Q: The target is a trypsin-like serine protease from Coriobacteriia: MYEPSKHIATYHIAGFQHWDGALILDQLKPGTPLTLAIEPDNPYDPEAVALFFDSVKLGYIPASESSLPFLMSYFGHDVFELRVLQIDSQATPWKQVRVGLYIKDKR

The starting nanobody, numbered sequentially, is: QLQLVESGGGLVQAGGSLRLSCTASGSAKGLGWFRQGPGKEREFVAVIIVERGTTYYVDSVKGRFTISRDNAKNTLYLQMNSLKSEDTAVYYCAADTNIFIEFDYWGKGTRVTVSS

Predicted structure:
Amino acid sequence: MYEPSKHIATYHIAGFQHWDGALILDQLKPGTPLTLAIEPDNPYDPEAVALFFDSVKLGYIPASESSLPFLMSYFGHDVFELRVLQIDSQATPWKQVRVGLYIKDKR
Amino acid sequence: QLQLVESGGGLVQAGGSLRLSCTASGSAKGLGWFRQGPGKEREFVAVIIVERGTTYYVDSVKGRFTISRDNAKNTLYLQMNSLKSEDTAVYYCAADTNIFIEFDYWGKGTRVTVSS
């Protein structure tokens, strides 16, 4: 028996304009995997979850949505996947990249 | 907590120029201009990221509008050249003081009317 990855949330990358994602926007496409890193020492949000493409910081999971991904990562549970869903290079910078959060396929 | 005060709006003929100013009472990570035309939703015009100096413009104003900042005076500018009737709007200064919130403080706006 198998269960595919399940989509559980969609959001725009928060704060995208503040980082270098615009420089590599042409390398992002639907399905591109992203990595996350928690920032418990972040002065604005102790549950901040940063998003990366390779070594390039793209921004954050919106603060209203970051608690669950933060807590799972903080306690070492690798249960989520993040993938690019949509890129709109004509949108404002903070709406150029939409991402999906998925529960990994588990047996 | 952060206050933004726009000035420089007015009536101008098509093809003319205006410079808008916005004085900020404190620090921001990003500063920008938005506008709302008659019967339209507020739209992004230009933004400058303070630390990196990066600027972004909506396509309809590229080459005509220039966003800039005077660090010493904590003042944001929008130089508007080659104005068109579709540029008629109330122009708002906005600030992003938290890198998670896109724009959390707004001025009251300054009206720009472009006559044909």

A: All structures and effects on binding here are a prediction model's presumably reasonable guesses, not measurements.

Q: What does phenylalanine do in place of the binder's Glu102, which hydrogen-bonds to and rests against target Trp94?

A: It is predicted to diminish binding. No reliable pose emerges, perhaps because this position suits a polar side chain.

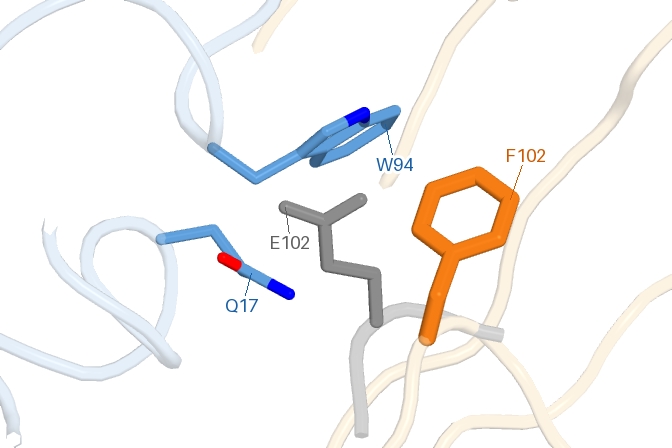
Phenylalanine in place of Glu102 near target Gln17 and Trp94, with the old side chain gray, the new one orange and target residues blue. In every panel, a dashed line is a polar contact in that particular model; the discussion ignores those that don't recur across predictions.

Q: What about glutamate in place of Asp96, which hydrogen-bonds to target Gln17 and His18, plus aspartate in place of Glu102?

A: This mutant is predicted to bind better and becomes the reference, on which subsequent substitutions build. Glu96 keeps both hydrogen bonds and also leans on His18, possibly through its longer reach. Asp102 touches target Trp94 without the hydrogen bond, and binder Asp59 gains one to target Gln90.

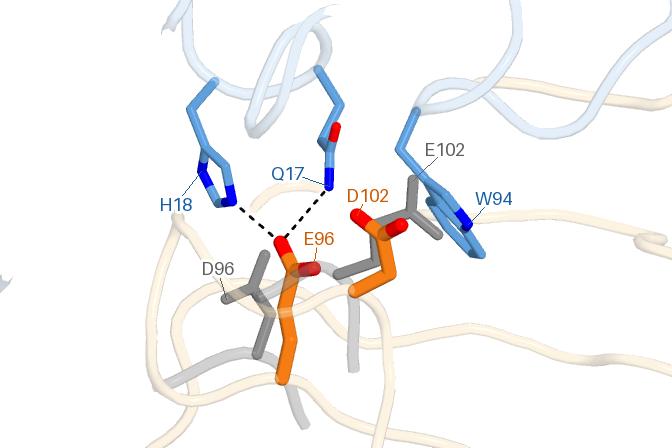
Glutamate in place of Asp96 and aspartate in place of Glu102, near target Gln17, His18 and Trp94.

Q: Binder Gly30 grazes target His18, while Tyr56 lies against target Gln17 and Pro93 and hydrogen-bonds to Gln17's backbone. What of tyrosine in place of Gly30 and phenylalanine in place of Tyr56?

A: The pair is predicted to diminish binding greatly, leaving no dependable pose. Crowding at 30 or the missing hydroxyl at 56 could be responsible.

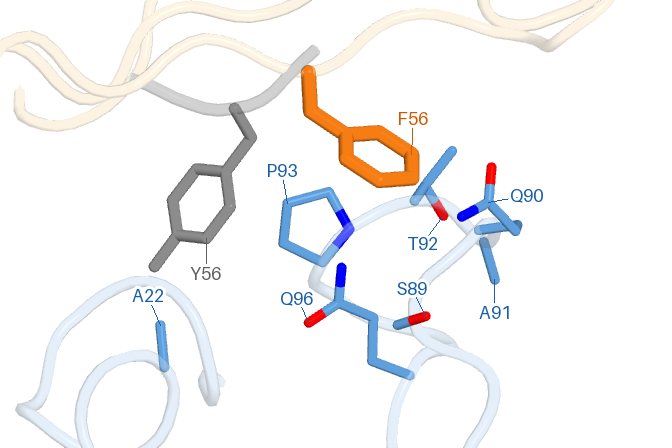
Phenylalanine in place of Tyr56, near target Ala22, Gln90 and Pro93.

Q: And asparagine in place of Tyr56, with phenylalanine in place of Val47, which touches target Trp94?

A: That mutant is predicted to bind far worse and cannot be placed with confidence. Asparagine may be too short, or phenylalanine too bulky.

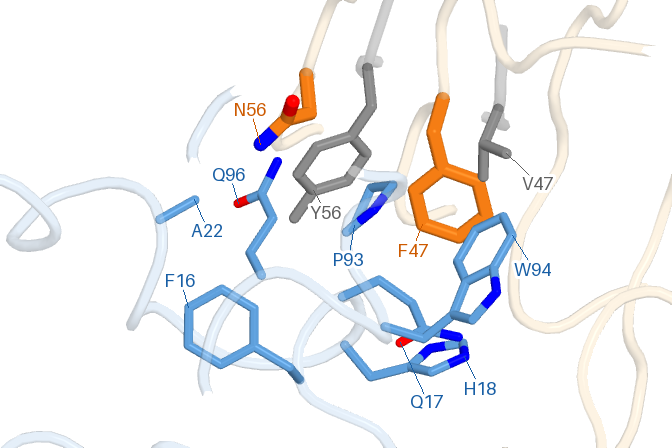
Asparagine in place of Tyr56 and phenylalanine in place of Val47, near target Gln17, Pro93 and Trp94.

Q: Binder Asp102 sits against target Trp94. What if glutamate returns in place of it?

A: This is predicted to boost binding, giving a new reference that differs from the start only by Glu96, so that substitution is favorable alone. Glu102 touches Trp94 without regaining its hydrogen bond. Binder Ile99 gains target Tyr44 while Phe100 loses target Asn42, but these shifts offer no clear explanation.

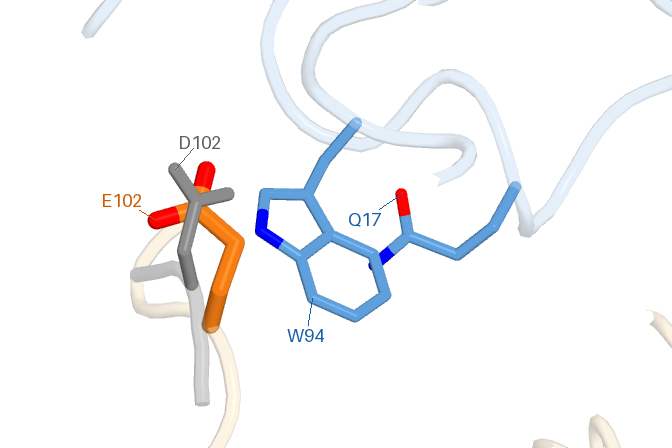
Glutamate in place of Asp102, near target Gln17 and Trp94.

Q: How does valine fare in place of Asn98, which rests on target Tyr44?

A: It is predicted to bind worse. Valine still meets Tyr44, but binder Ile99 loses that contact and Phe100 trades target Ala63 for Asn42. The branched side chain may nudge the loop out of position.

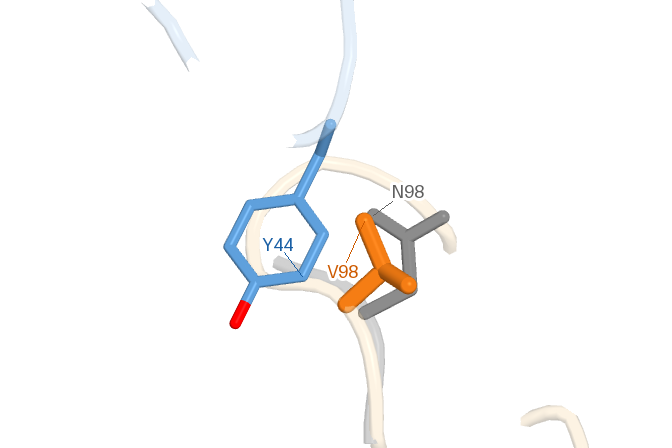
Valine in place of Asn98, beside target Tyr44.

Q: Binder Phe100 nestles among target Tyr44, Asp45, Tyr60 and Ala63. What about valine in place of it?

A: The substitution is predicted to diminish binding. Valine reaches only Asp45 and Tyr60, and is probably too small to fill the ring's space.

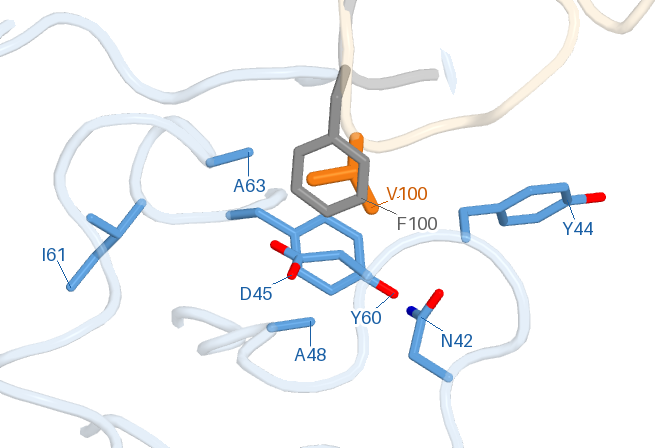
Valine in place of Phe100, near target Tyr44, Asp45, Tyr60 and Ala63.

Q: Suppose leucine goes in place of Lys29, which brushes target His18 and Tyr44, and aspartate in place of Asn98, also beside Tyr44?

A: Together they are predicted to boost binding, and both join the reference. Each lies against Tyr44, and binder Ile99 adds target Trp19. Leucine may cover the tyrosine ring better than lysine does, though neither substitution can be credited separately.

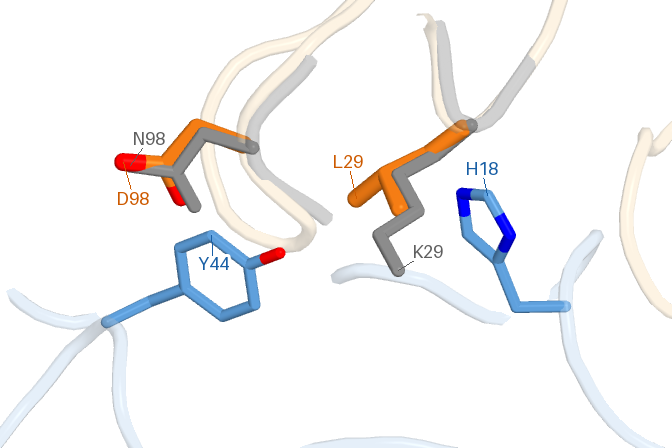
Leucine in place of Lys29 and aspartate in place of Asn98, near target His18 and Tyr44.

Q: What about methionine in place of that Asp98, against target Tyr44?

A: The mutant is predicted to bind far worse. Methionine hardly reaches Tyr44, and binder Val47 and Asp59 lose target Trp94 and Gln90, respectively. Taken with valine's result, this suggests position 98 needs a short polar residue.

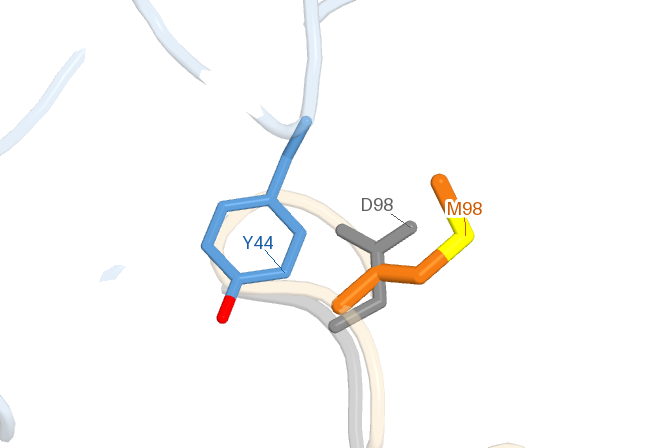
Methionine in place of Asp98, beside target Tyr44.

Q: And threonine in place of Gly30, which skims target His18, with leucine in place of Val47, against target Trp94?

A: These are predicted to diminish binding. Thr30 hydrogen-bonds to His18 and Leu47 touches target Pro93 as well as Trp94, but binder Tyr56 loses its bond to target Gln17's backbone. The added contacts may displace a more valuable one.

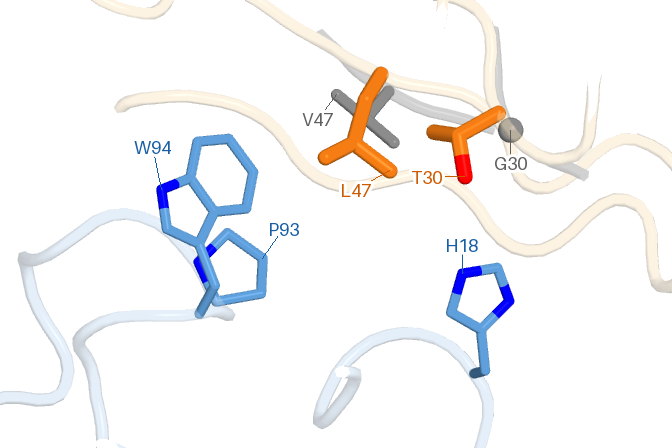
Leucine in place of Val47 and threonine in place of Gly30, near target His18, Pro93 and Trp94.

Q: What happens with arginine in place of both Glu96, the partner of target Gln17 and His18, and Phe100, beside target Tyr44 and Tyr60?

A: This is predicted to diminish binding sharply, with no trustworthy pose. Reversing the charge at 96 and putting a charge among aromatic rings at 100 are both plausible causes.

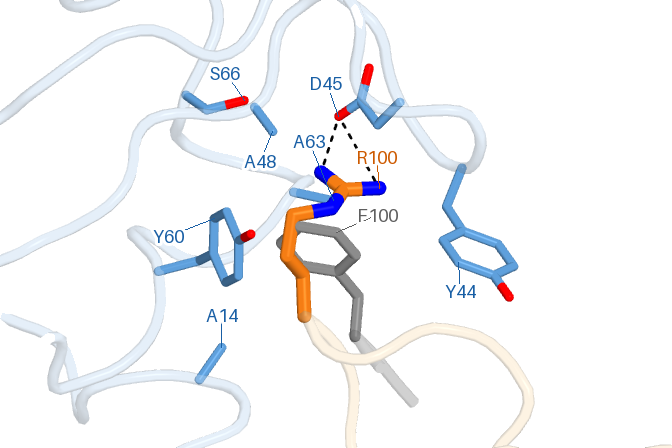
Arginine in place of Phe100, near target Tyr44, Asp45 and Tyr60.

Q: Binder Arg52 forms a salt bridge with target Asp20 and a hydrogen bond to target His18's backbone. What does asparagine do in place of it?

A: It is predicted to bind worse. Asparagine makes no lasting contact with the target, presumably lacking both the reach and the positive charge.

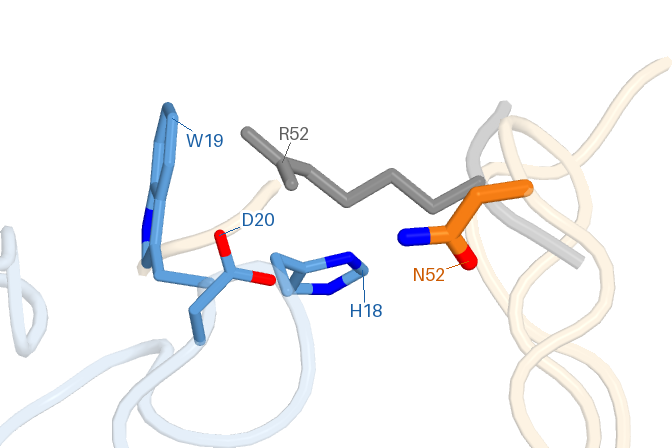
Asparagine in place of Arg52, near target His18, Trp19 and Asp20.

Q: How about leucine in place of Tyr56, on target Gln17 and Pro93, and tyrosine in place of Phe100, by target Tyr44 and Tyr60?

A: The combination is predicted to bind far worse, and its pose is uncertain. Leucine cannot supply Tyr56's hydrogen bond, and the new hydroxyl at 100 may fit poorly, but their effects cannot be separated.

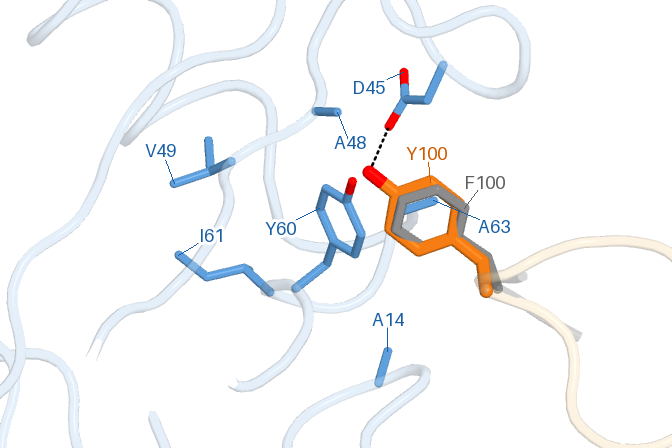
Tyrosine in place of Phe100, near target Asp45, Tyr60 and Ala63.

Q: Binder Ile99 touches target His18, Trp19, Tyr44 and Tyr60. What of leucine in place of it?

A: Binding is predicted to stay about the same, so the reference stands. Leucine keeps all but Trp19, suggesting that the exact hydrophobic shape matters little here.

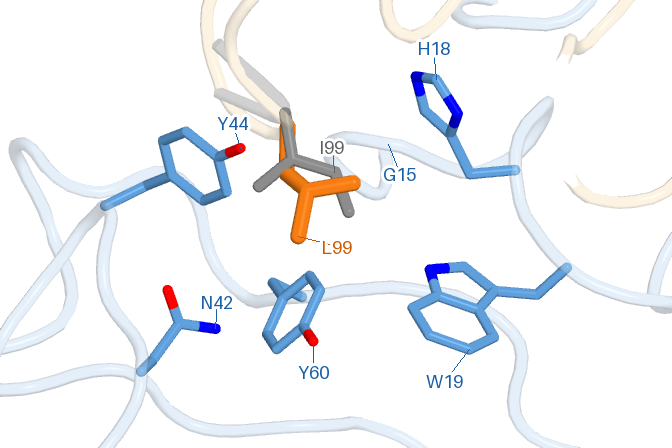
Leucine in place of Ile99, near target His18, Trp19, Tyr44 and Tyr60.

Q: What about serine in place of Tyr56, on target Gln17 and Pro93, with tyrosine in place of Glu102, on target Trp94?

A: They are predicted to diminish binding greatly. Tyr102 still meets Trp94, but binder Val47 loses it, and Ser56 only grazes target Ala22 and Gln96. Losing Tyr56's ring and hydrogen bond probably contributes, though Tyr102 may too.

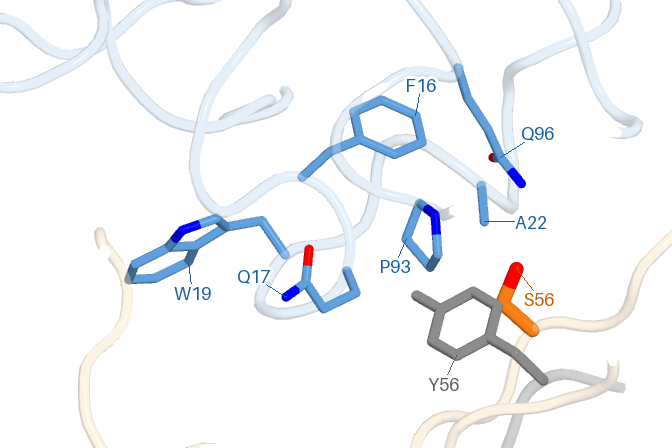
Serine in place of Tyr56, near target Gln17, Ala22, Pro93 and Gln96.

Q: And leucine in place of both Ile99 and Phe100, which share target Tyr44 and Tyr60?

A: The pair is predicted to diminish binding steeply. Leu99 loses target Trp19, while Leu100 loses Tyr44 and picks up target Ala48. Since Leu99 alone changes little, the missing ring at 100 is the likelier cause.

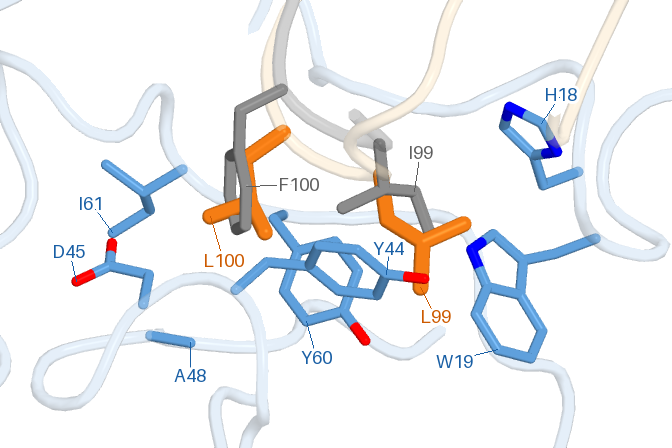
Leucine in place of both Ile99 and Phe100, near target Trp19, Tyr44, Ala48 and Tyr60.

Q: What does tyrosine do in place of Ile99, amid target His18, Trp19, Tyr44 and Tyr60?

A: Predicted binding is essentially unchanged, and the reference keeps isoleucine. Tyrosine retains those contacts and adds a backbone-to-backbone hydrogen bond with target Gly15. Binder Val47 and Asp59 lose target Trp94 and Gln90, possibly cancelling the gain.

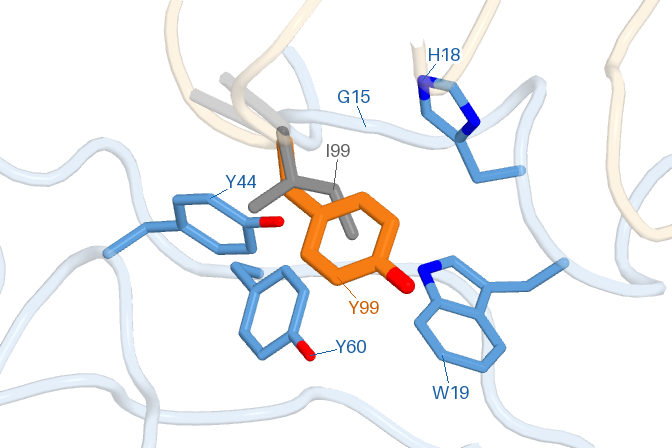
Tyrosine in place of Ile99, near target Gly15, His18, Trp19, Tyr44 and Tyr60.

Q: What about lysine in place of Tyr56, against target Gln17 and Pro93, and asparagine in place of Glu102, against target Trp94?

A: This mutant is predicted to bind far worse. Lys56 hydrogen-bonds to the backbones of target Gln17 and Trp19, and Asn102 to Gln17. However, position 56 loses target Pro93 and binder Val47 loses target Trp94, so the new bonds apparently cannot offset the lost packing or altered charge.

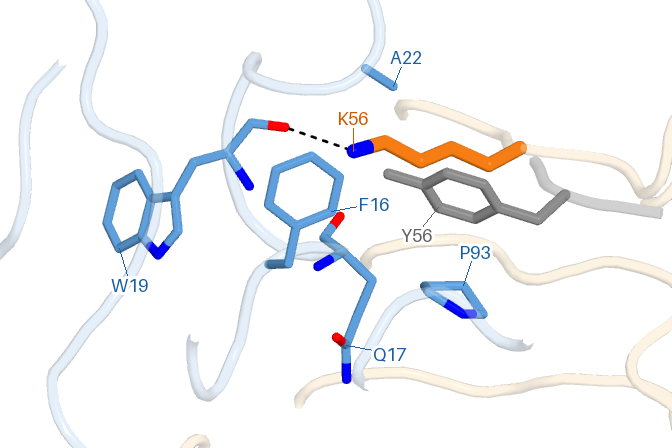
Lysine in place of Tyr56, near target Gln17, Trp19 and Pro93.

Q: Which design ranks highest overall?

A: The reference carrying Leu29, Glu96 and Asp98 is predicted to bind far better than the start, with moderate confidence in its modelled interface. Its sequence is: QLQLVESGGGLVQAGGSLRLSCTASGSALGLGWFRQGPGKEREFVAVIIVERGTTYYVDSVKGRFTISRDNAKNTLYLQMNSLKSEDTAVYYCAAETDIFIEFDYWGKGTRVTVSS

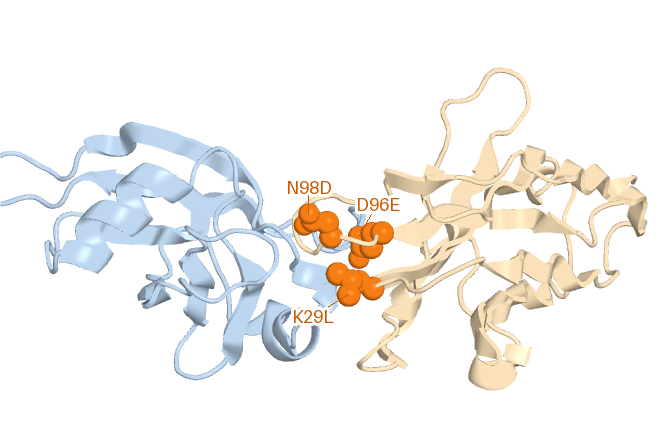
The whole final complex, with the target pale blue, the binder pale orange and the substituted Leu29, Glu96 and Asp98 side chains as orange spheres.

Q: What does this target want from a binder?

A: Around target Gln17, His18 and Asp20, the predictions favor polar partners with reach: glutamate at 96, arginine at 52 and tyrosine at 56. Every mutant lacking Tyr56 is predicted to bind far worse, though each carries a second substitution.

Against target Tyr44 and Tyr60, they favor phenylalanine at 100 and a sizeable hydrophobic residue at 99, where isoleucine, leucine and tyrosine fare similarly. Leucine at 29 and aspartate at 98 are favored as a pair on Tyr44. Target Trp94 is surrounded by binder Phe34, Val47, Phe103 and position 102, where glutamate outranks aspartate and phenylalanine.

The predictions argue against hydrophobic residues at 98, smaller aliphatic ones at 100 and giving up the salt bridge at 52. Extra bulk at 30 or 47 also looks unfavorable, although that evidence comes only from paired substitutions.